A lone aspartate, set in a loop among three arginines, marks the binding site on this target, a type IV toxin-antitoxin system AbiEi family antitoxin domain-containing protein from Promicromonosporaceae. A 67-residue minibinder meets that loop and the neighboring strands with its own β-sheet. All structures and binding outcomes here are computed, not measured.

Target sequence: MSHNARHCATDQDHRRAGEVVVHRPRRRAANLWSDLMVRTPDVLPPELLAVARAQEGLVDVSQCERAGVSRSRIARAAGAGRVTRVLPGVYDLCPTPLLDRTHDPDRARGDLFEHRRRRAAWRGLLAHGPAAVAVGQTALVLHGVQGLPAAPRIDIARVDRRPRAARQGVALRRFTSPRYFETIGDRLVVPVEHALAQAVPELDRMHAVAAMDSALYQRKVDATGLGRAHDLARGRRGVGKTHEWWDLADTRAESPAETRARLGFLDEGVPPDTLQQVFLGPGPDDRARVDLAWWLGRGRWLICEIDGHDAHSMTKALYRDRARQNNLVDAGHLVFRFTGREADAGVPARVLAPRLRSTGWRPDQAFPRGPFQL

Starting binder sequence: DDDRERVRRLDARLPDGTPVKVRIFEKPGSDDVVLLIFQRKNGKVRVAVIRVKKSDLPRLPIRFDPF

This is the structural model for those sequences.
């Protein structure tokens, strides 16, 4: 991962000598769609801006031309600094520099990595022209599967060409092409099952299980479909180490951070008894659903919550978190909360595994099933 | 290499009358043609890829709408 951390300092990188400027907090979030709208009334047609919005700010020359913007027009806009040329024939229409983009308003949380992953995927698709197909990790990114590396490998194929060596007299008759491709804008993407089959053998265990969890949770694949993806993966380089990983996938994990926490607990010999355990309080609206839970016996649970990075739910989460936590603690349960960043760093298992061992908790003990009354 | 890969976009019908959009990729001087058949199914667009020779195009069970 090669990126510079830019929080709070970006607009001050090249301070002029001898002057200290007191800045108000930046009110304008790096909202890609608002920024596009501000620039477009002067220069570019709304049709082209809609394409760019769907492609993380990026367009190619063919897309410009279909919207009535000539090759020379977009090139002049780039020369004038109104848009950015990122590759021959590929332009970024977003006025905000990539490193200053702090939000993606179409996502649940203000994590710029999701935008960067999708933008890299589109850069690859646009670089390879209208016959390009997203495969592997790139296809997973474009399907909205989470849990991939911050800078995943860009995997592009073409429907109209084979590798040059293959075109010189060798037909590639044994690759597993899907029966049907799906669309992403004016480009193609393999179905999630094929993307998983291609990507999982090339990922480490954490990213592979997080991607499978995300696909299941989002219902982009069901358990039978995951089984088909596993079958499609057979014989691929790297698949041998993955066979138990397909069994570790769990549809209840709602984020990659929860997946990492769960795998950390598993590796420490203290897997949670259950995920997404529901607790019911005395009132009709007294309901809490917790990420990971262990039954300690005698009416008590140990609860581990992983706070997400979702900026959109932040205010609501803070309000509900106080009431929910108070109810659980008042009922005598042990409640521990970790940030998604702490989960990514392995902190929950490191903190809680010794405590779970000291309580006498054991794997495979019976525990109450279903909603638990406080 | 982009001008050598001509892309045509056409309306067509399958044998059962179902309207589809077709994207045709061809290379000047090559007899090979790649067709993408876009069909909406269950609210999603699915794309089949057909690779044929130019001479086989009239024999495909796909009826292209006239210009």
């Amino acid at each position: 991962m090669s990126h510079n951390a830019r929080h709070c300092a970006t607009d001050q990188d090249h301070r002029r000598a001898g002057e200290v400027v007191v800045h108000r907090p930046r009110r304008r979030a790096a909202n890609l769609w608002s920024d596009l709208m501000v620039r477009t009334p002067d220069v570019l047609p709304p049709e082209l801006l809609a394409v760019a919005r769907a492609q993380e700010g990026l367009v190619d020359v063919s897309q410009c031309e279909r919207a009535g913007v000539s090759r020379s027009r977009i090139a002049r806009a780039a020369g004038a600094g109104r848009v950015t040329r990122v590759l021959p024939g590929v332009y970024d229409l977003c006025p905000t520099p990539l490193l200053d983009r702090t939000h993606d308003p179409d996502r649940a949380r203000g994590d710029l990595f999701e935008h960067r992953r999708r933008r890299a995927a589109w850069r690859g698709l646009l670089a390879h022209g209208p016959a390009a197909v997203a495969v592997g990790q790139t296809a997973l990114v474009l399907h909205g599967v989470q849990g991939l590396p911050a800078a995943p490998r860009i995997d592009i194929a073409r429907v109209d060409r084979r590798p040059r060596a293959a075109r010189q007299g060798v037909a590639l008759r044994r690759f597993t092409s899907p029966r049907y491709f799906e669309t992403i804008g004016d480009r193609l993407v393999v179905p999630v099952e094929h993307a998983l089959a291609q990507a999982v053998p090339e990922l480490d265990r954490m990213h592979a299980v997080a991607a499978m969890d995300s696909a299941l949770y989002q219902r982009k694949v069901d358990a039978t479909g995951l089984g088909r993806a596993h079958d499609l993966a057979r014989g691929r380089r790297g698949v041998g180490k993955t066979h138990e990983w397909w069994d570790l996938a769990d549809t209840r994990a709602e984020s990659p951070a929860e997946t990492r926490a769960r795998l950390g607990f598993l590796d420490e010999g203290v897997p949670p008894d259950t995920l997404q355990q529901v607790f019911l309080g005395p009132g009709p609206d007294d309901r809490a659903r917790v990420d990971l839970a262990w039954w300690l016996g005698r009416g008590r649970w140990l609860i581990c919550e992983i706070d997400g990075h979702d900026a959109h739910s932040m205010t609501k989460a803070l309000y509900r978190d106080r009431a929910r936590q108070n109810n659980l603690v008042d009922a005598g349960h042990l409640v521990f909360r970790f940030t998604g960043r702490e989960a990514d760093a392995g902190v929950p298992a490191r903190v809680l595994a010794p405590r779970l061992r000291s309580t006498g908790w054991r794997p495979d003990q019976a525990f109450p099933r279903g909603p638990f009354q406080l | 290499d982009d001008d050598r890969e001509r892309v045509r976009r056409l309306d067509a019908r399958l044998p059962d009358g179902t309207p589809v959009k077709v994207r045709i990729f061809e290379k000047p001087g090559s007899d090979d043609v790649v067709l993408l058949i876009f069909q909406r199914k269950n609210g999603k667009v699915r794309v089949a890829v057909i690779r044929v020779k130019k001479s086989d195009l009239p024999r495909l069970p796909i009826r292209f709408d006239p210009f």

Each trial makes replacements in the parent, the best design so far. Below, residues numbered up to 51 are the binder's, and those with higher numbers are the target's.

## Trial 1: Asp2→Tyr + Glu5→Trp

In the binder's N-terminal loop, Asp2 has no stable partner, while Glu5 forms salt bridges with target Arg158 and Arg161 but lies near the acidic Asp160. The pair is predicted to be neutral and is not kept. Tyr2 rests against Arg158 and Arg167, and Trp5 against Asp160, so new packing may offset the lost salt bridges.

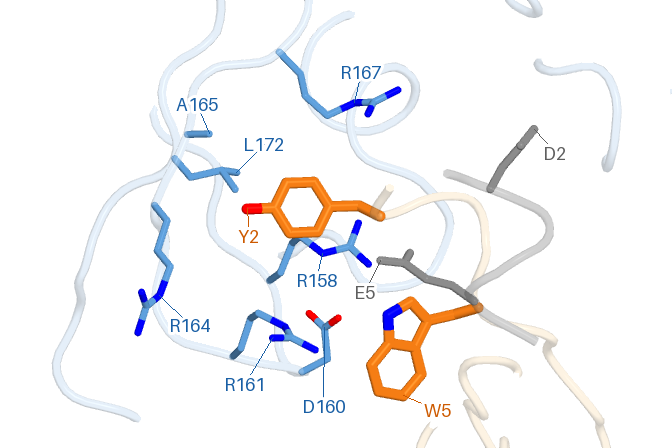
Asp2→Tyr + Glu5→Trp near Arg158, Asp160 and Arg167, with old side chains gray, new ones orange and target residues blue. The close-ups each come from a single predicted structure, whose polar contacts are dashed; a bond that most other predictions lack is treated as absent in the text.

## Trial 2: Val47→Trp

Val47, in the binder's fourth strand, shares a backbone hydrogen bond with target Phe181 and nestles against Phe181 and Leu188. Tryptophan is computed to be strongly unfavorable and is discarded. The binder can no longer be placed reliably, perhaps because the indole is too bulky for this junction of strands.

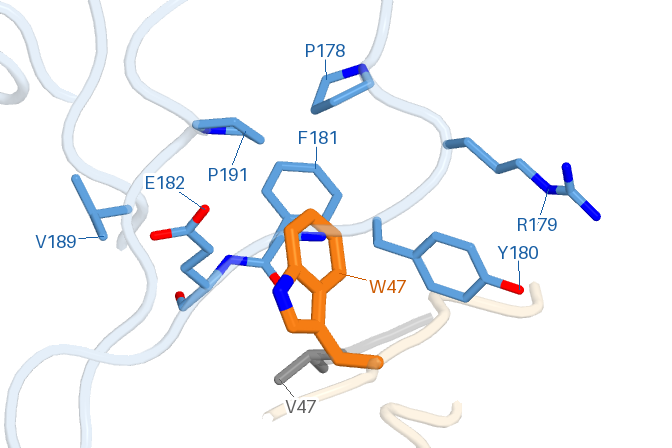
Val47→Trp laid onto the parent's pose, beside target Tyr180, Phe181 and Glu182.

## Trial 3: Glu5→Ala + Arg23→Tyr

Glu5 pairs with two target arginines, and Arg23, in the second strand, hydrogen-bonds to the backbone of target Asp186. Replacing both is predicted to be very harmful, so the parent stays. No dependable arrangement of the complex emerges. Since Glu5 is replaceable in trial 1, suspicion falls on the loss of Arg23, though this is not isolated.

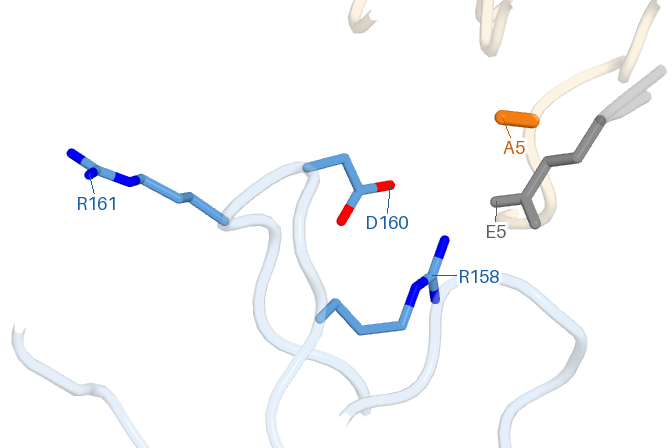
Glu5→Ala near target Arg158, Asp160 and Arg161.

## Trial 4: Phe38→Thr

Phe38, in the third strand, lies against target Thr183. Its replacement is predicted to be highly deleterious and is dropped. Thr38 makes no lasting contact, suggesting that a short polar side chain cannot span the gap that the ring fills.

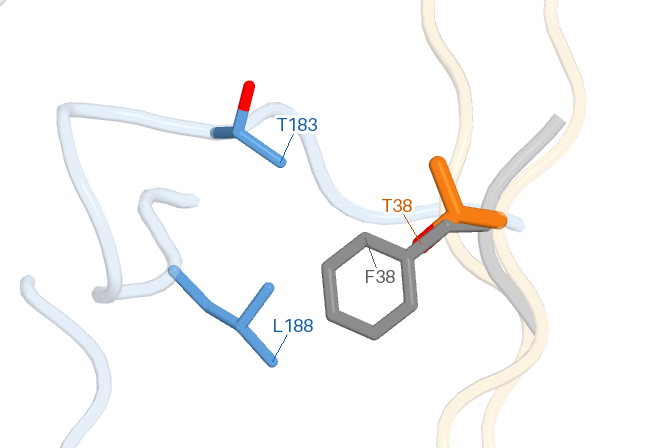
Phe38→Thr opposite target Thr183 and Leu188.

## Trial 5: Ala48→Tyr + Arg51→Asn

On the fourth strand, Ala48 touches target Tyr180, and Arg51 hydrogen-bonds to the backbone of target Val159. The combination is computed to be favorable and becomes the parent. Tyr48 also meets Tyr180, while Asn51 only grazes Val159 and Asp160. Broader aromatic packing could explain the gain, as could less positive charge beside an arginine-rich loop.

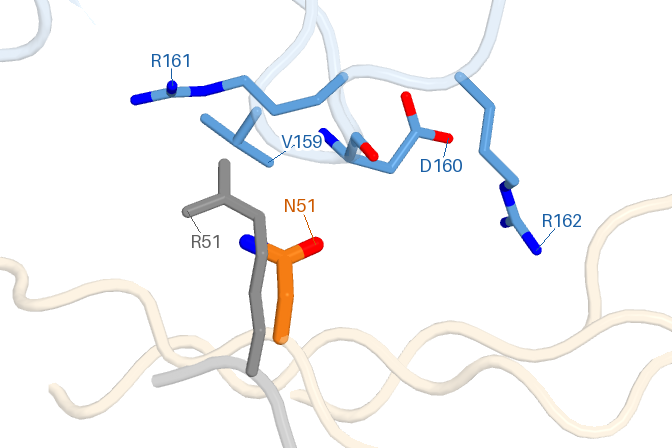
Arg51→Asn beside target Val159, Asp160 and Arg161.

## Trial 6: Glu5→Lys + Val47→Gly

In this parent, Glu5 bridges to target Arg158, Arg162 and Arg164, and Val47 still contacts Phe181 and Leu188. The variant is predicted to be severely deleterious and is rejected. The binder shifts, Lys5 finds no stable partner, and Gly47 retains only the backbone hydrogen bond. Charge repulsion and lost nonpolar packing may both contribute.

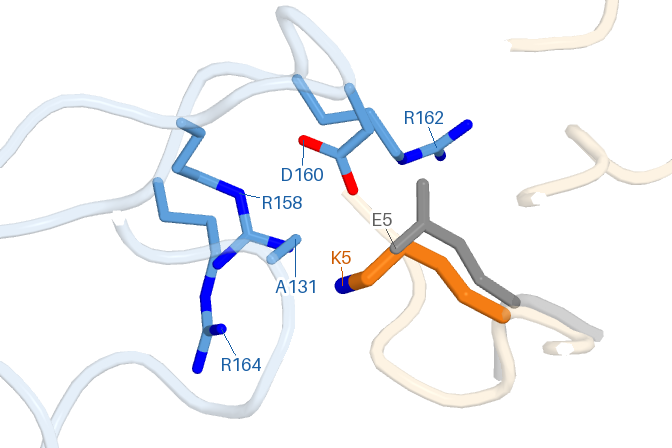
Glu5→Lys near target Arg158, Arg162 and Arg164, with the parent laid onto the new pose.

## Trial 7: Phe38→Pro + Tyr48→Leu

These binder rings contact target Thr183 and Tyr180, respectively. Exchanging them is computed to be unfavorable, and both are retained. Leu48 still reaches Tyr180, but Pro38 loses Thr183, and the Leu36–Val159 and Val47–Phe181 packing disappears. Together with trial 4, this points toward position 38, where proline may also distort the strand.

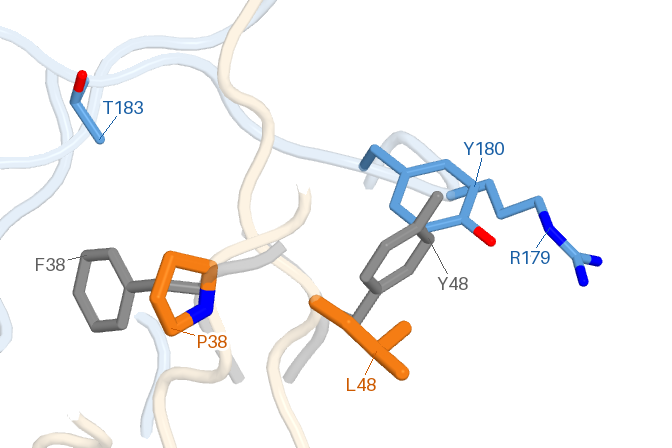
Phe38→Pro + Tyr48→Leu near target Tyr180 and Thr183.

## Trial 8: Asp2→Trp + Glu5→Trp

Asp2 remains without a steady partner, whereas Glu5 engages three target arginines. The two tryptophans are predicted to be harmless, with no gain to carry forward. Trp2 lies against Gly129 and Arg158, and Trp5 against Asp160. As in trial 1, aromatic packing appears to substitute for charge pairing.

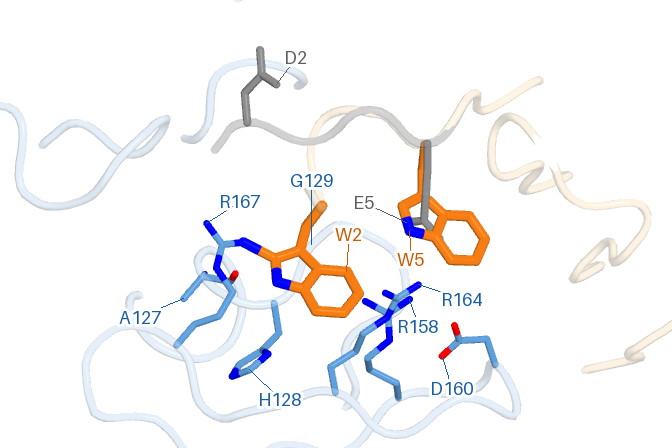
Asp2→Trp + Glu5→Trp near target Gly129, Arg158 and Asp160, with the parent laid onto the new pose.

## Trial 9: Asp1→Trp + Asp3→Leu

At the binder's tip, Asp1 brushes target Arg167, and Asp3 forms a salt bridge with it. The change is predicted to be neutral, leaving the parent in place. Trp1 only skims Arg164 and Arg167, and Leu3 has no persistent contact, so that salt bridge probably contributes little.

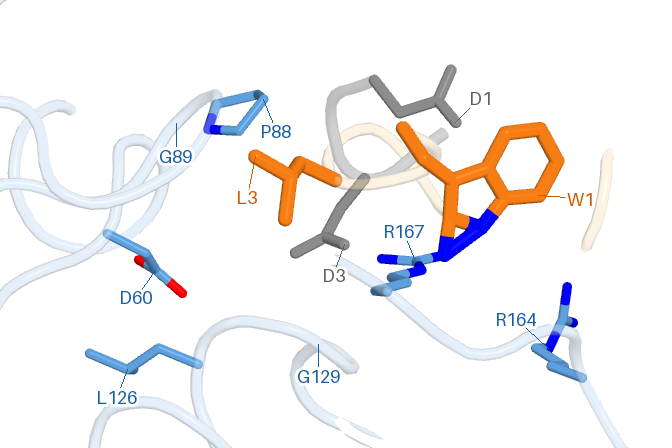
Asp1→Trp + Asp3→Leu near target Arg164 and Arg167.

## Trial 10: Asp3→Trp + Arg9→Tyr

Asp3 pairs with target Arg167, while Arg9, in the first strand, presses against the like-charged target Arg66. These replacements are computed to be neither favorable nor unfavorable and are not adopted. Trp3 touches and hydrogen-bonds to Asp160, and Tyr9 disengages. Binder Arg8 now contacts Arg66, which may cancel any relief from repulsion.

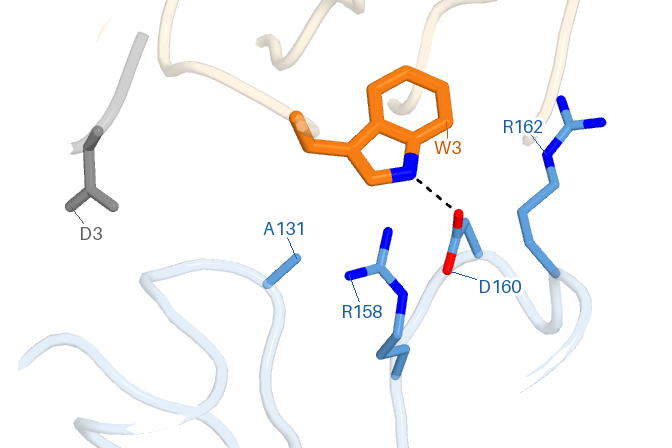
Asp3→Trp near target Arg158 and Asp160, with the parent laid onto the new pose.

## Trial 11: Asp1→Ser + Lys27→Tyr

Asp1 scarcely reaches target Arg167, and Lys27, in a binder loop, sits near the positive charge of target Arg164. Predicted to be beneficial, both replacements enter the parent. Ser1 has no stable contact, but Tyr27 hydrogen-bonds to Asp160 and lies against Asp160 and Arg162. Trading repulsion for these contacts is a plausible cause, although neither replacement is tested alone.

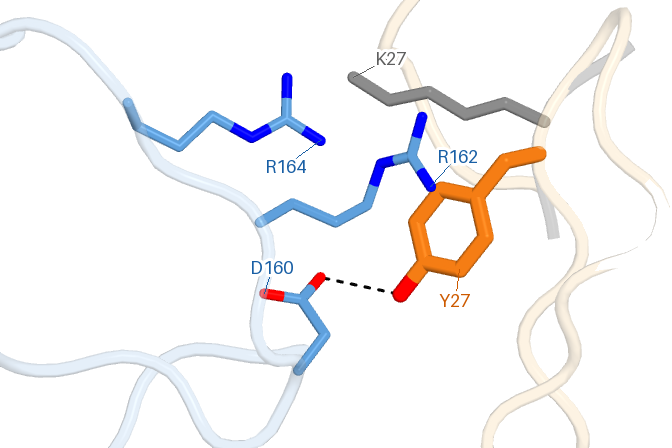
Lys27→Tyr beside target Asp160, Arg162 and Arg164.

## Trial 12: Arg9→Glu

Arg9 still abuts target Arg66. Reversing its charge is predicted to be neutral, and the arginine stays. Glu9 forms no lasting salt bridge or other contact, suggesting that charge at this position matters little.

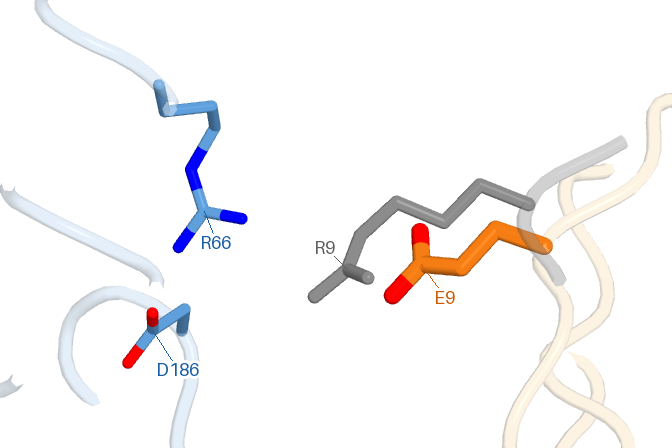
Arg9→Glu near target Arg66 and Asp186.

## Trial 13: Arg9→Asp + Phe25→Pro

Arg9 adjoins target Arg66, and Phe25, in the second strand, covers target Pro130 and Ala131. The pair is predicted to be harmless but is not taken forward. Asp9 hardly reaches Arg66, and Pro25 keeps only the Pro130 contact. The aromatic ring at position 25 therefore seems dispensable.

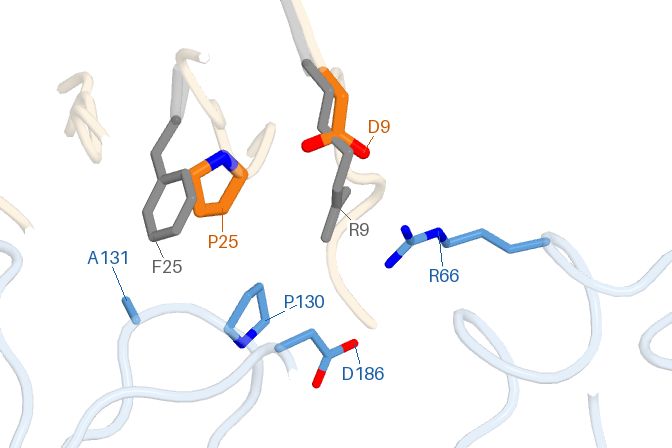
Arg9→Asp + Phe25→Pro near target Arg66, Pro130 and Ala131.

## Trial 14: Arg46→Tyr

Arg46, in the fourth strand, leans on target Tyr180. Tyrosine here is computed to be neutral, so the parent is unchanged. Tyr46 preserves the contact, and binder Lys44 gains a salt bridge with target Glu182. Either large side chain apparently offers Tyr180 an adequate surface.

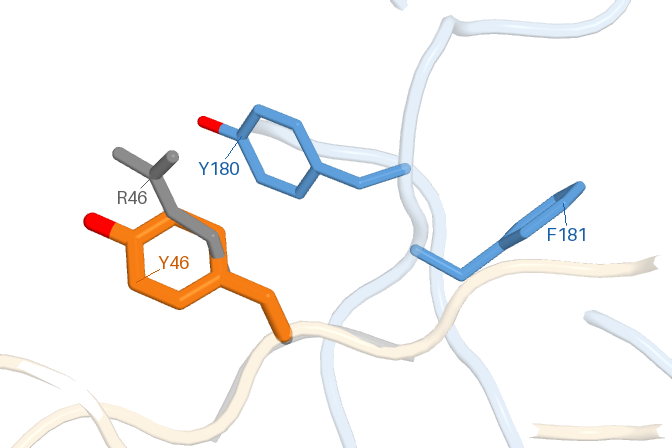
Arg46→Tyr beside target Tyr180 and Phe181.

## Trial 15: Asp3→Ala + Val47→Trp

Asp3 now has a salt bridge with target Arg162 and a backbone hydrogen bond to Arg164, while Val47 sits against Phe181 and Leu188. The result is computed to be strongly unfavorable and is set aside. Ala3 only grazes Arg164. Trp47 keeps the backbone bond and the Leu188 contact but loses packing with Phe181, and Arg23 releases Asp186. Given trial 2, tryptophan's bulk is the likely cause.

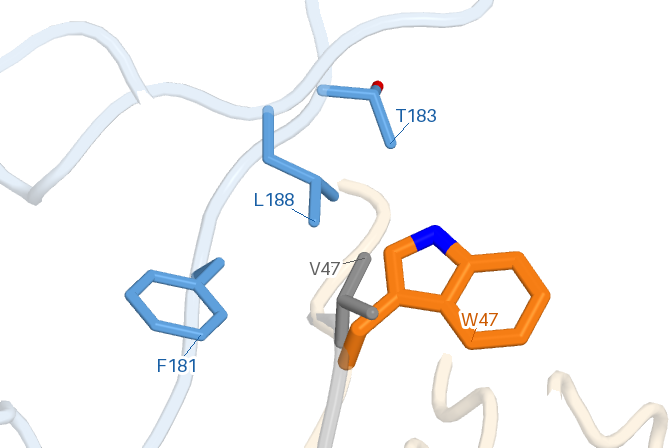
Val47→Trp among target Phe181, Thr183 and Leu188.

## Trial 16: Phe25→Ile

Phe25 rests on target Pro130 and Ala131. Isoleucine is predicted to be helpful and is kept. Ile25 touches the same two residues, while Glu5 trades Arg158 for Arg167 and Asn51 gains a hydrogen bond to the Val159 backbone. A compact, strand-favoring side chain may seat the sheet better, but the contacts alone do not explain the gain.

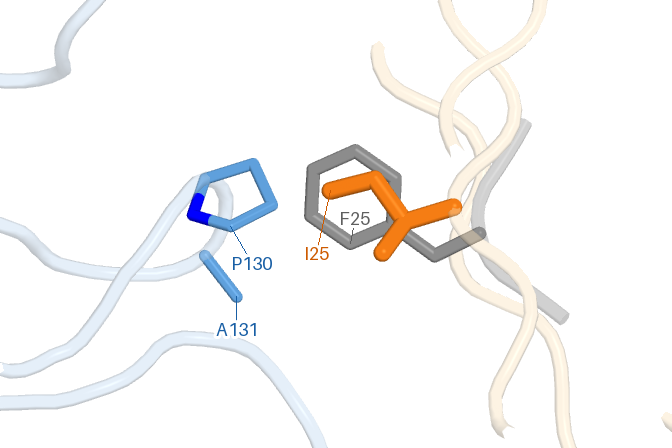
Phe25→Ile against target Pro130 and Ala131.

## The best design

The best design carries Asp1→Ser + Phe25→Ile + Lys27→Tyr + Ala48→Tyr + Arg51→Asn. Together these are predicted to be highly beneficial relative to the start, and the interface is modelled with confidence.

Final binder sequence: SDDRERVRRLDARLPDGTPVKVRIIEYPGSDDVVLLIFQRKNGKVRVYVINVKKSDLPRLPIRFDPF

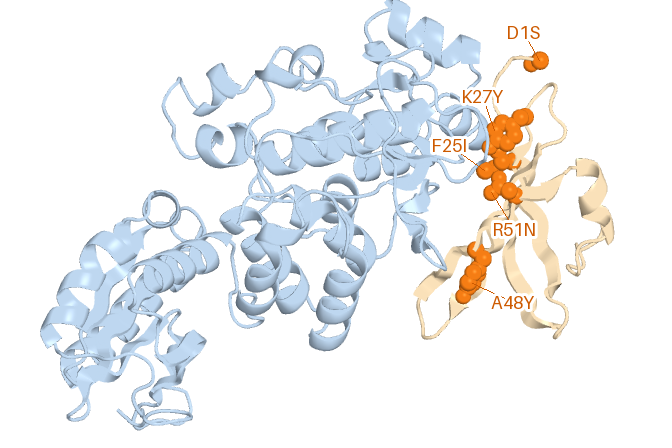
The final complex, with the target pale blue, the binder pale orange and side chains that differ from the start as orange spheres.

## What this target wants

The predictions favor a binder strand paired with target Phe181 and backed by well-fitted nonpolar side chains. Valine suits position 47, against Phe181 and Leu188, and phenylalanine suits position 38, over Thr183. At position 25, isoleucine is preferred to phenylalanine against Pro130 and Ala131. Target Tyr180 accepts arginine or tyrosine at position 46, and Tyr48 is favored in combination with Asn51.

Around target Asp160 and its arginines, the predictions lean toward uncharged hydrogen-bonding residues, Tyr27 and Asn51, over positive ones, though each arrives with a second replacement. Aromatic residues in the N-terminal loop and charge reversal at position 9 bring no computed gain.

The clearest predicted liabilities are tryptophan at position 47 and threonine at position 38. Gly47, Pro38, Lys5 and the loss of Arg23 also look best avoided, on evidence from paired replacements only.